# Side chains at the interface of a helical minibinder

The starting design was a 94-residue minibinder that laid its second and third helices against a largely helical surface of its target. That target was a virus protein from Alphaproteobacteria, or possibly one domain of it.

Target sequence: MAAIALPENLDLKAAVPLKAALLARRGAPIEIEADQVRRFGGLCLQVLLAARKAWDHDGQSFSIKGPSEAFVETTRLFGAEKALLSAEFQGAES

Starting binder sequence: SMGYEDAYEAMVKTMKKAKKREAKLPLKPHVRKILQLMLKQIGEDVKEEIEEIKEMYESGEISKKEAEEKLEQLIKDLKQGVKHIFENIKKINN

Predicted starting complex, target first:
């Protein structure tokens, strides 16, 4: 199980480091801690959505843990709440 | 070297070009809305960062040369970010 703790600012300058951190952990299940996020930009959202697709393609679990209010609001603004946060979509019960 | 006015002008030109490209793409309605929001947000992120860099220079926290370097990197990141936004949007639309 790999893990990433997201920083407070997921803005333009955070996108490249976030992608690099995800690529470094590809090949194992991942838990992404989103409780500290205060700013969450669309570019970083796209990075996370692309990572979700990559993990799904690999057959590995991808989960967002403890998303902050700011994190959730951004996913709703971009219509991505189901795609990124839905536990039902991941089949939490096996 | 890149000053404050050069950075702002480069941002405006970059966002204008991106908006024209967005209008020409044959996108599903919900995908177009996502793209519009991402472009709006990345532009806002850049405006805020330009002001932050200006404040850092005016407070003496960074030198004039450091401010110019940060502005150059910011515009490079903007252009790369816009490119990634369009690449990802095409994947989502398919």
């Amino acid at each position: 199980m790999a893990a990433i703790a997201l920083p407070e600012n997921l803005d333009l300058k955070a996108a490249v480091p976030l992608k690099a951190a995800l690529l470094a952990r590809r090949g194992a299940p991942i838990e992404i801690e989103a409780d500290q996020v205060r700013r969450f930009g669309g570019l970083c959202l796209q990075v996370l959505l692309a990572a979700r697709k990559a993990w799904d393609h690999d057959g590995q679990s991808f989960s967002i843990k403890g998303p902050s209010e700011a994190f959730v609001e951004t996913t709703r603004l971009f219509g991505a709440e189901k795609a990124l946060l839905s536990a039902e979509f991941q089949g939490a019960e096996s | 070297s890149m000053g404050y006015e050069d950075a702002y002008e480069a941002m405006v030109k970059t966002m204008k070009k991106a908006k024209k490209r967005e209008a020409k793409l044959p996108l599903k309605p919900h995908v177009r809305k996502i793209l519009q929001l991402m472009l709006k947000q990345i532009g806002e992120d850049v405006k805020e960062e330009i002001e932050e860099i200006k404040e850092m220079y005016e407070s003496g926290e960074i030198s004039k040369k450091e401010a110019e370097e940060k502005l150059e990197q910011l515009i490079k990141d903007l252009k790369q970010g816009v490119k990634h936004i369009f690449e990802n949007i095409k994947k989502i639309n398919n």

On binder helix 2, I34, L37, M38 and Q41 gathered around target F78, and Q41 also formed a hydrogen bond to the backbone of target G42. Farther along, binder I42 rested against target L12, and binder E48 formed a salt bridge with target R39. From helix 3, D77 met target L12 and N88 met target Q46.

All structures and effects on binding were computed with a model, and none was measured. Each trial made one mutation in the parent sequence, meaning the best design up to that point, and was judged against it.

## Helix 2 beside target G42

In trial 1, the Q41V variant was predicted to bind far worse. The glutamine had lain against target G41 and F78 while hydrogen bonding to the backbone of G42. Valine is shorter and has no side-chain amide to make that bond, which may explain the loss. The variant could not be placed reliably on the target, so its contacts remained unknown.

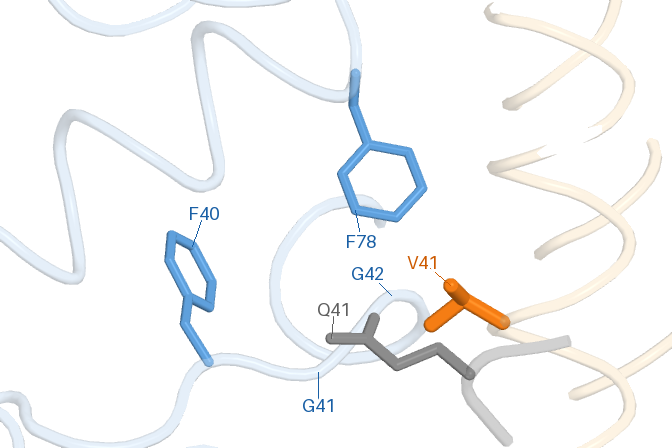
Q41V near target G41, G42 and F78, with the old side chain in gray, the new one in orange and target residues in blue. These views use one predicted model apiece and draw its polar contacts as dashes; the text follows the consensus of the predictions, so the two can differ.

Trial 2 introduced M38T, and the design was predicted to bind better. Methionine had touched target G42 and F78, whereas threonine kept G42 and gained a hydrogen bond to target Q46. Elsewhere, binder I85 met target L43 and binder I92 met target L49, although binder K91 came near the similarly charged target K19. The smaller, polar side chain may have both satisfied Q46 and let helix 3 settle closer. M38T entered the parent sequence.

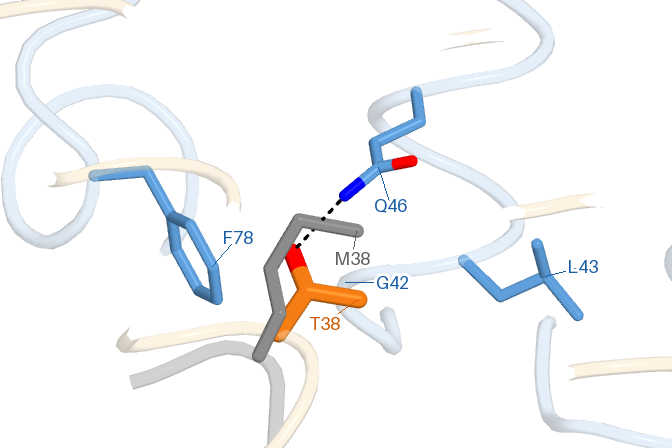
M38T with target G42, L43, Q46 and F78.

## Helix 3 opposite target L43

With I85E, in trial 3, the binder was predicted to bind worse. Glutamate preserved the isoleucine's contacts with target L43 and Q46 and even added a hydrogen bond to Q46. Removing water from a charged group beside a leucine is costly, and the new bond probably did not repay that cost. The mutation was dropped.

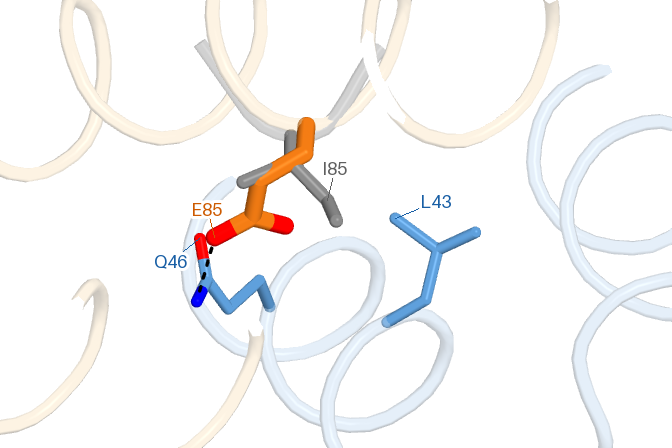
I85E beside target L43 and Q46.

The G81I variant of trial 4 was predicted to bind worse. Glycine had only grazed target L12 and L43, while isoleucine made fuller contact with both, so the contacts alone did not explain the result. One possibility is that a side chain branched at its β carbon, close to the backbone, fitted awkwardly here. Glycine stayed.

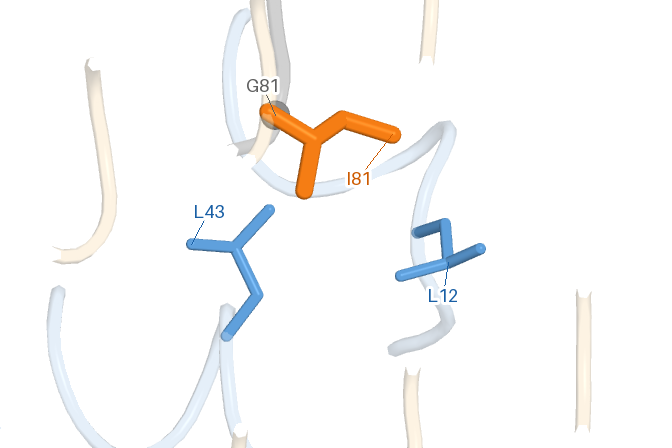
G81I with target L12 and L43.

## The F78 patch and the binder's C terminus

Trial 5 tested L37R, which was predicted to bind worse. Leucine had made a nonpolar contact with target F78. Arginine still reached that ring, and it also touched target L77 and hydrogen bonded to its backbone. A long, charged side chain apparently suited this hydrophobic patch less well despite the added bond, and leucine was retained.

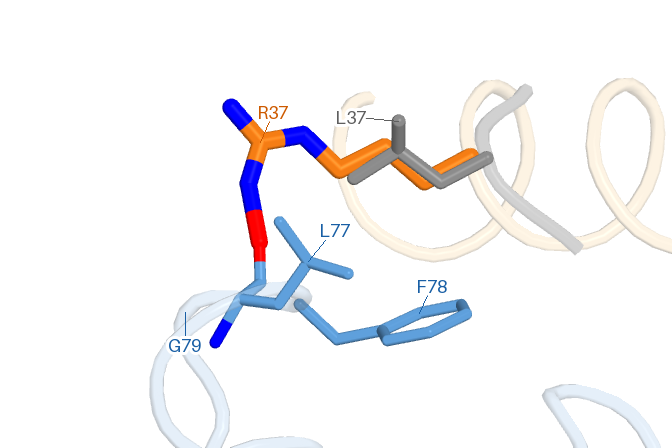
L37R near target L77, F78 and G79.

N94L, in trial 6, left predicted binding about the same. The binder's last residue formed a hydrogen bond to target K53 both before and after the mutation. Because that bond came from the binder's backbone, it did not require the asparagine side chain. The parent sequence was unchanged.

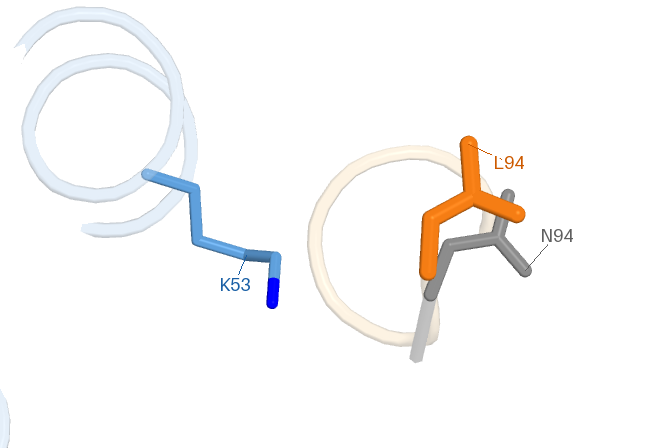
N94L beside target K53.

In trial 7, L37P gave a design that was predicted to bind worse, and it was set aside. The leucine had rested on target F78, but no dependable arrangement of the complex emerged with proline. Proline lacks the backbone amide hydrogen that a helix uses for bonding, so it may have distorted helix 2 just ahead of binder T38 and Q41.

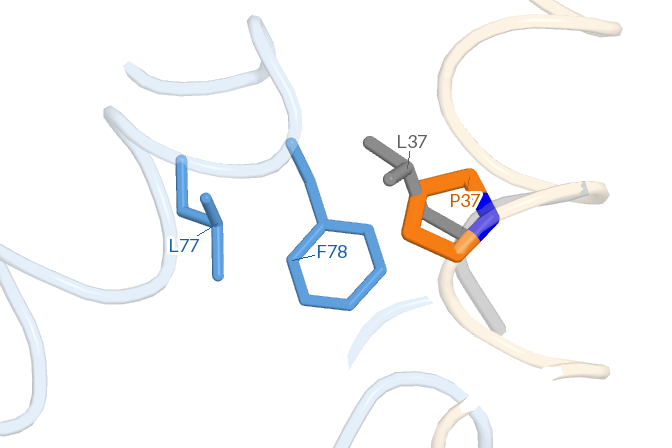
L37P with target L77 and F78.

## The end of helix 3 and the tail

The mutation in trial 8 was N88L, and the variant was predicted to bind better. In the parent sequence, the asparagine had touched target A50. Leucine lay instead against target Q46 and V47. A nonpolar side chain plausibly matched the valine more closely, and leucine also favors a helix more than asparagine does. N88L was carried forward alongside M38T.

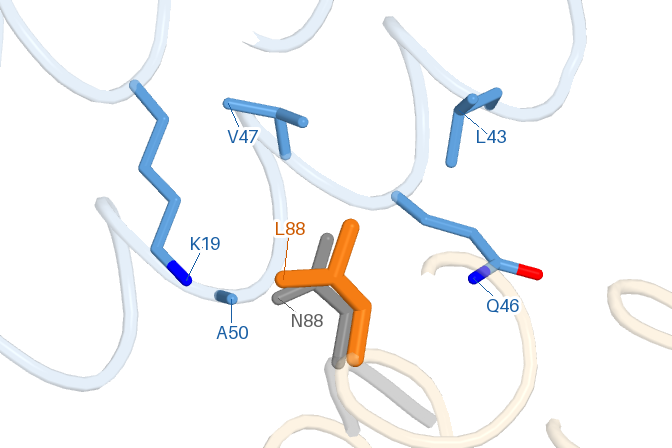
N88L among target L43, Q46, V47 and A50.

Trial 9 shortened the same side chain with L88A, and the result was predicted to bind worse. Alanine still touched target Q46 but no longer reached V47, and a new backbone hydrogen bond from binder I92 to target K53 did not compensate. Since alanine also favors a helix, the comparison suggested that leucine's nonpolar reach mattered. L88 was kept.

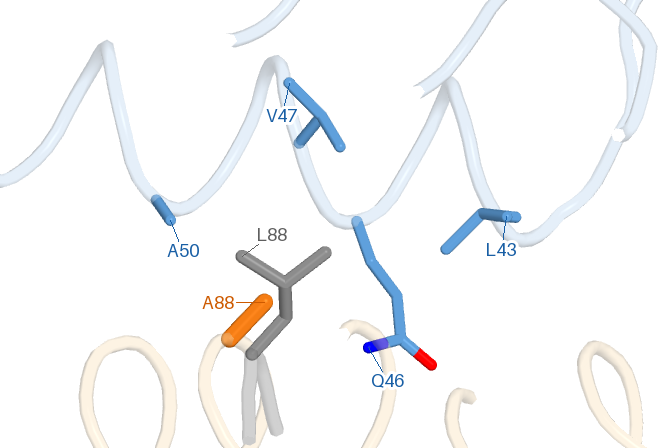
L88A among target L43, Q46, V47 and A50.

The design carrying N94Y, in trial 10, was predicted to bind worse and was not retained. Tyrosine leaned against target K53, and the backbone hydrogen bond to that lysine now came from binder K91 instead of residue 94. The bulky ring may have shifted the tail unfavorably, although this exchange of contacts gave no clear cause.

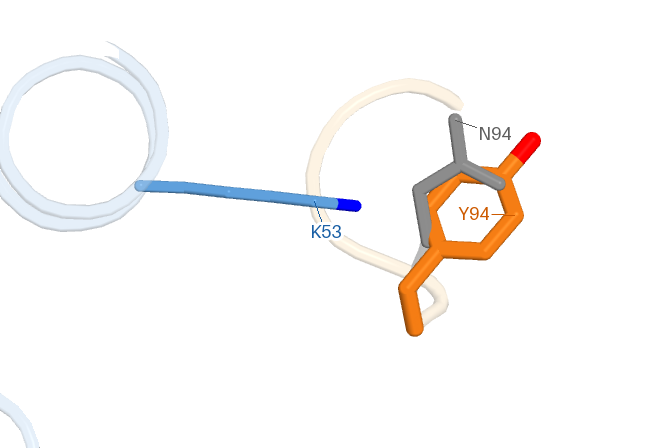
N94Y beside target K53.

## Along helices 2 and 3

For L37I, in trial 11, predicted binding was essentially unchanged. Isoleucine met target F78 as leucine had, consistent with a preference for a medium-sized aliphatic residue. Elsewhere, binder D45 gained contact with target L12 and a hydrogen bond to its backbone, but also approached the negatively charged target D11. The hydrogen bonds from binder T38 to target Q46 and from binder N94 to target K53 disappeared, as did the contact of binder I92 with target L49. These shifts may have offset one another, and L37 stayed.

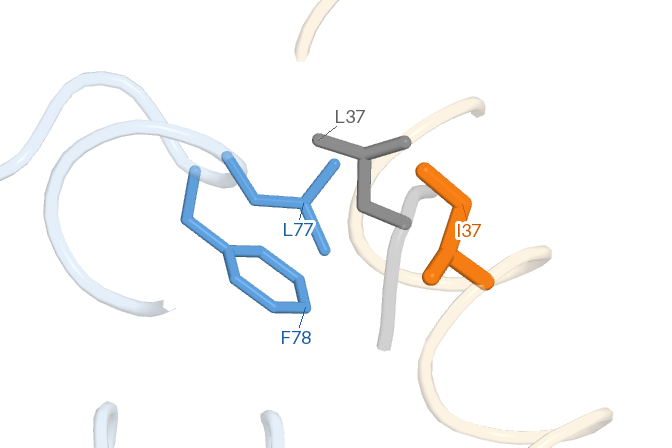
L37I with target L77 and F78.

Trial 12 made H84L, and this variant was predicted to bind far better. Histidine had contacted target L43. Leucine kept that contact and extended to target K19, while binder D77 came against target L12. A lysine has a hydrocarbon stem beneath its charged tip, so K19 and L43 together probably offered a surface better suited to leucine than to a polar ring. H84L joined M38T/N88L in the parent sequence.

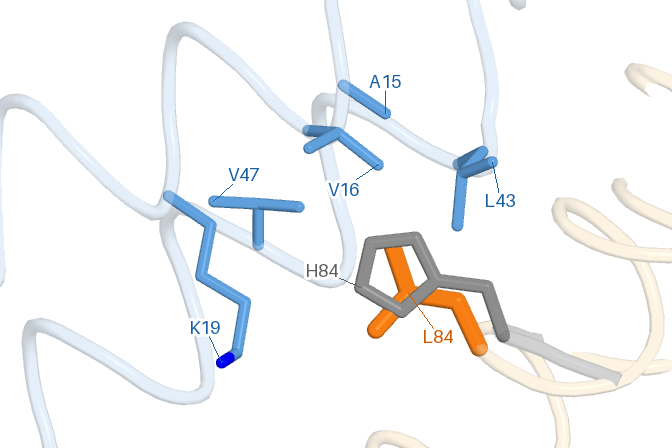
H84L with target A15, V16, K19, L43 and V47.

Removing a side chain with L35G, in trial 13, made little difference to predicted binding. Leucine and glycine alike only brushed target Q46, suggesting that this position contributed little to the interface. Binder I34 gained contact with Q46, and binder D77 lost its contact with target L12. The mutation was not adopted.

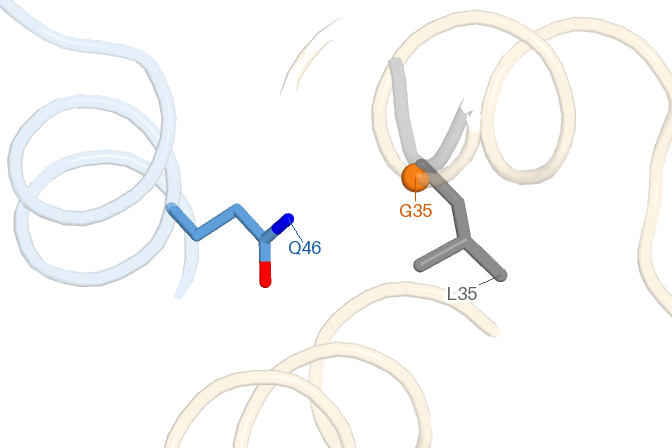
L35G near target Q46.

With L37W, in trial 14, the design was predicted to bind worse. Tryptophan covered target L77 as well as F78, the leucine's partner, so wider contact again failed to help. Taken with the arginine, proline and isoleucine variants, this suggested that the site preferred a nonpolar residue of moderate size that could sit in a helix. Leucine remained.

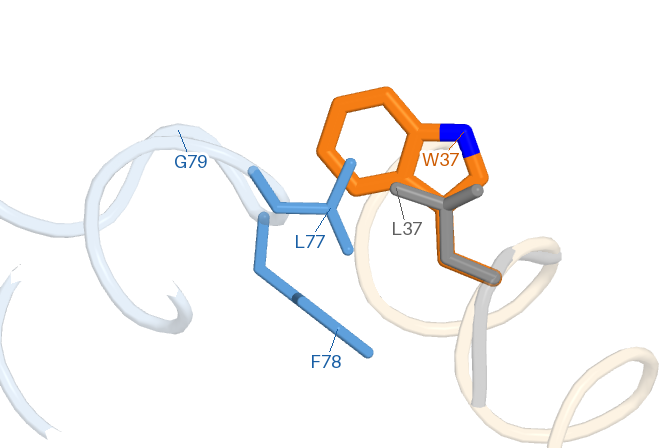
L37W near target L77, F78 and G79.

## The middle of helix 3 and the periphery

Trial 15 introduced I85S, which was predicted to bind better. Serine gave up the isoleucine's contact with target L43 and formed a hydrogen bond to target Q46, while binder D77 moved off target L12. Glutamate had also bonded to Q46 in an earlier parent sequence, with the opposite outcome. The likely distinction was that serine supplied the bond without charge or bulk. I85S was carried forward.

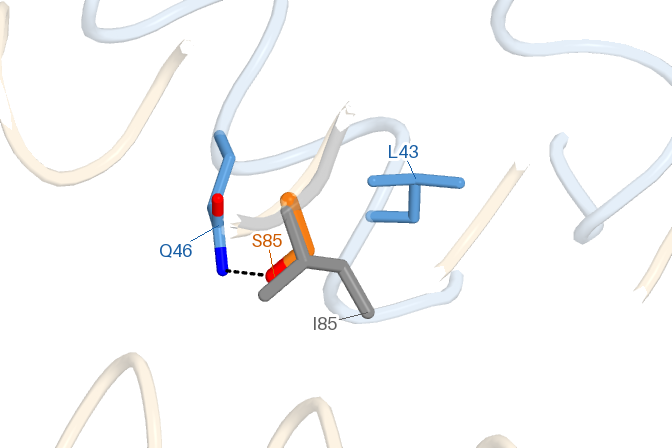
I85S beside target L43 and Q46.

The M56Q variant of trial 16 was predicted to bind about as well as the parent sequence. Neither methionine nor glutamine made a lasting contact with the target from this part of helix 2, which probably accounted for the indifference. Methionine was kept.

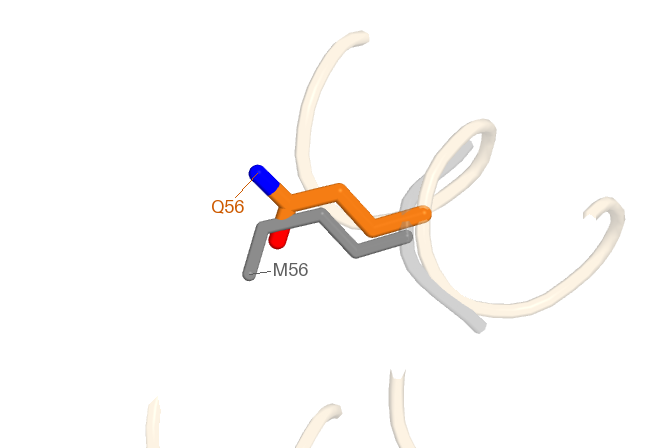
M56Q, with no target residue near enough to be drawn.

In trial 17, G81F had no appreciable effect on predicted binding. Where glycine had scarcely reached target L12 and L43, phenylalanine lay against both and against K13, but binder L84 lost a contact with target A15. The gain and loss may have balanced. Tolerance of this large ring implied that isoleucine's earlier penalty arose from shape more than size, though the parent sequence had changed in between. G81 remained.

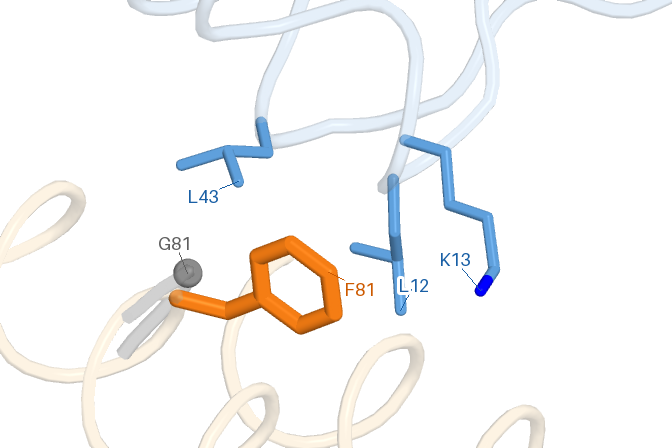
G81F with target L12, K13 and L43.

Trial 18 tested N94M, and predicted binding stayed level. The asparagine by now made only glancing contact with target K53, whereas methionine formed a backbone hydrogen bond to it. That bond seemed to be worth little, perhaps because a chain end is mobile and exposed to water. The parent sequence kept N94.

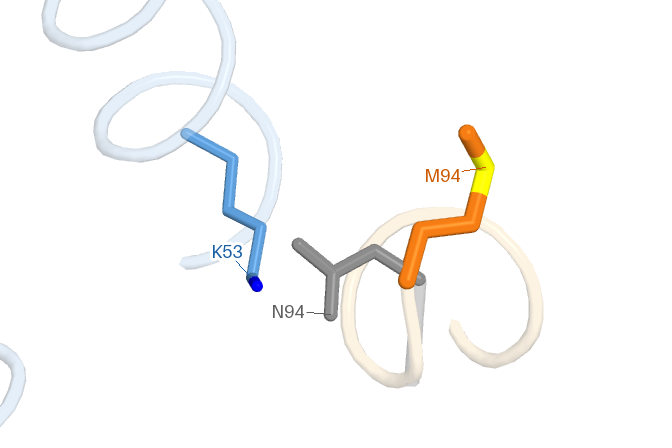
N94M beside target K53.

L84M, in trial 19, was predicted to bind much like the parent sequence. Methionine retained the leucine's contacts with target A15, K19 and L43 and added V16, while binder K91 drew near the positive charge of K19. Either aliphatic side chain appeared able to fill this site, and leucine was left in place.

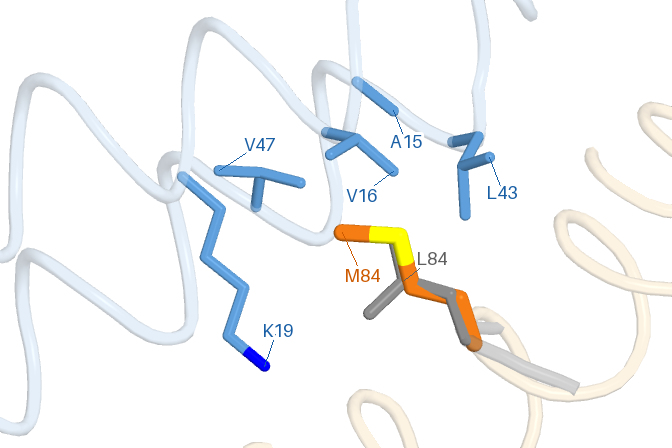
L84M with target A15, V16, K19, L43 and V47.

## The whole interface

The best design was the one made in trial 15. It carried M38T/H84L/I85S/N88L and was predicted to bind far better than the starting design, with a confidently modelled interface.

Final binder sequence: SMGYEDAYEAMVKTMKKAKKREAKLPLKPHVRKILQLTLKQIGEDVKEEIEEIKEMYESGEISKKEAEEKLEQLIKDLKQGVKLSFELIKKINN

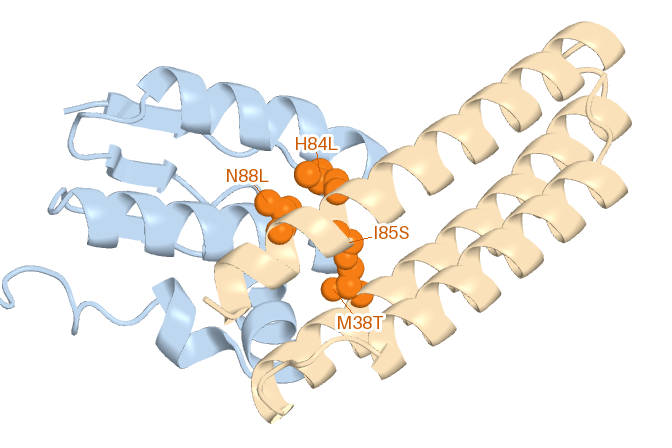
The final complex, with the target in pale blue, the binder in pale orange and side chains that differ from the start as orange spheres.

Against this target, the predictions favored uncharged hydrogen-bonding residues flanked by aliphatic ones. Binder Q41 supplied a long polar side chain that reached the backbone of target G42. Small hydroxyl-bearing residues suited binder positions 38 and 85, where both bonded to target Q46 and T38 also bonded to the G42 backbone.

Around this polar center, the predictions favored leucine or isoleucine at binder position 37 against target F78, and leucine at 88 against target Q46 and V47. Leucine or methionine suited position 84, facing target A15, K19 and L43, where replacing histidine gave the largest predicted gain. Binder I42 on target L12, binder I89 and I92 on the target helix bearing Q46, and a salt bridge from binder E49 to target K13 completed the modelled interface, although none of these was mutated.

The predictions disfavored valine at binder position 41, alanine at 88, glutamate at 85, isoleucine at 81, tyrosine at 94, and arginine, tryptophan or proline at 37. The mutations tried at 35 and 56 offered nothing. Several variants added contacts and were still predicted to bind worse, so a new contact appeared useful only when the side chain's size, shape and polarity suited the surface it faced.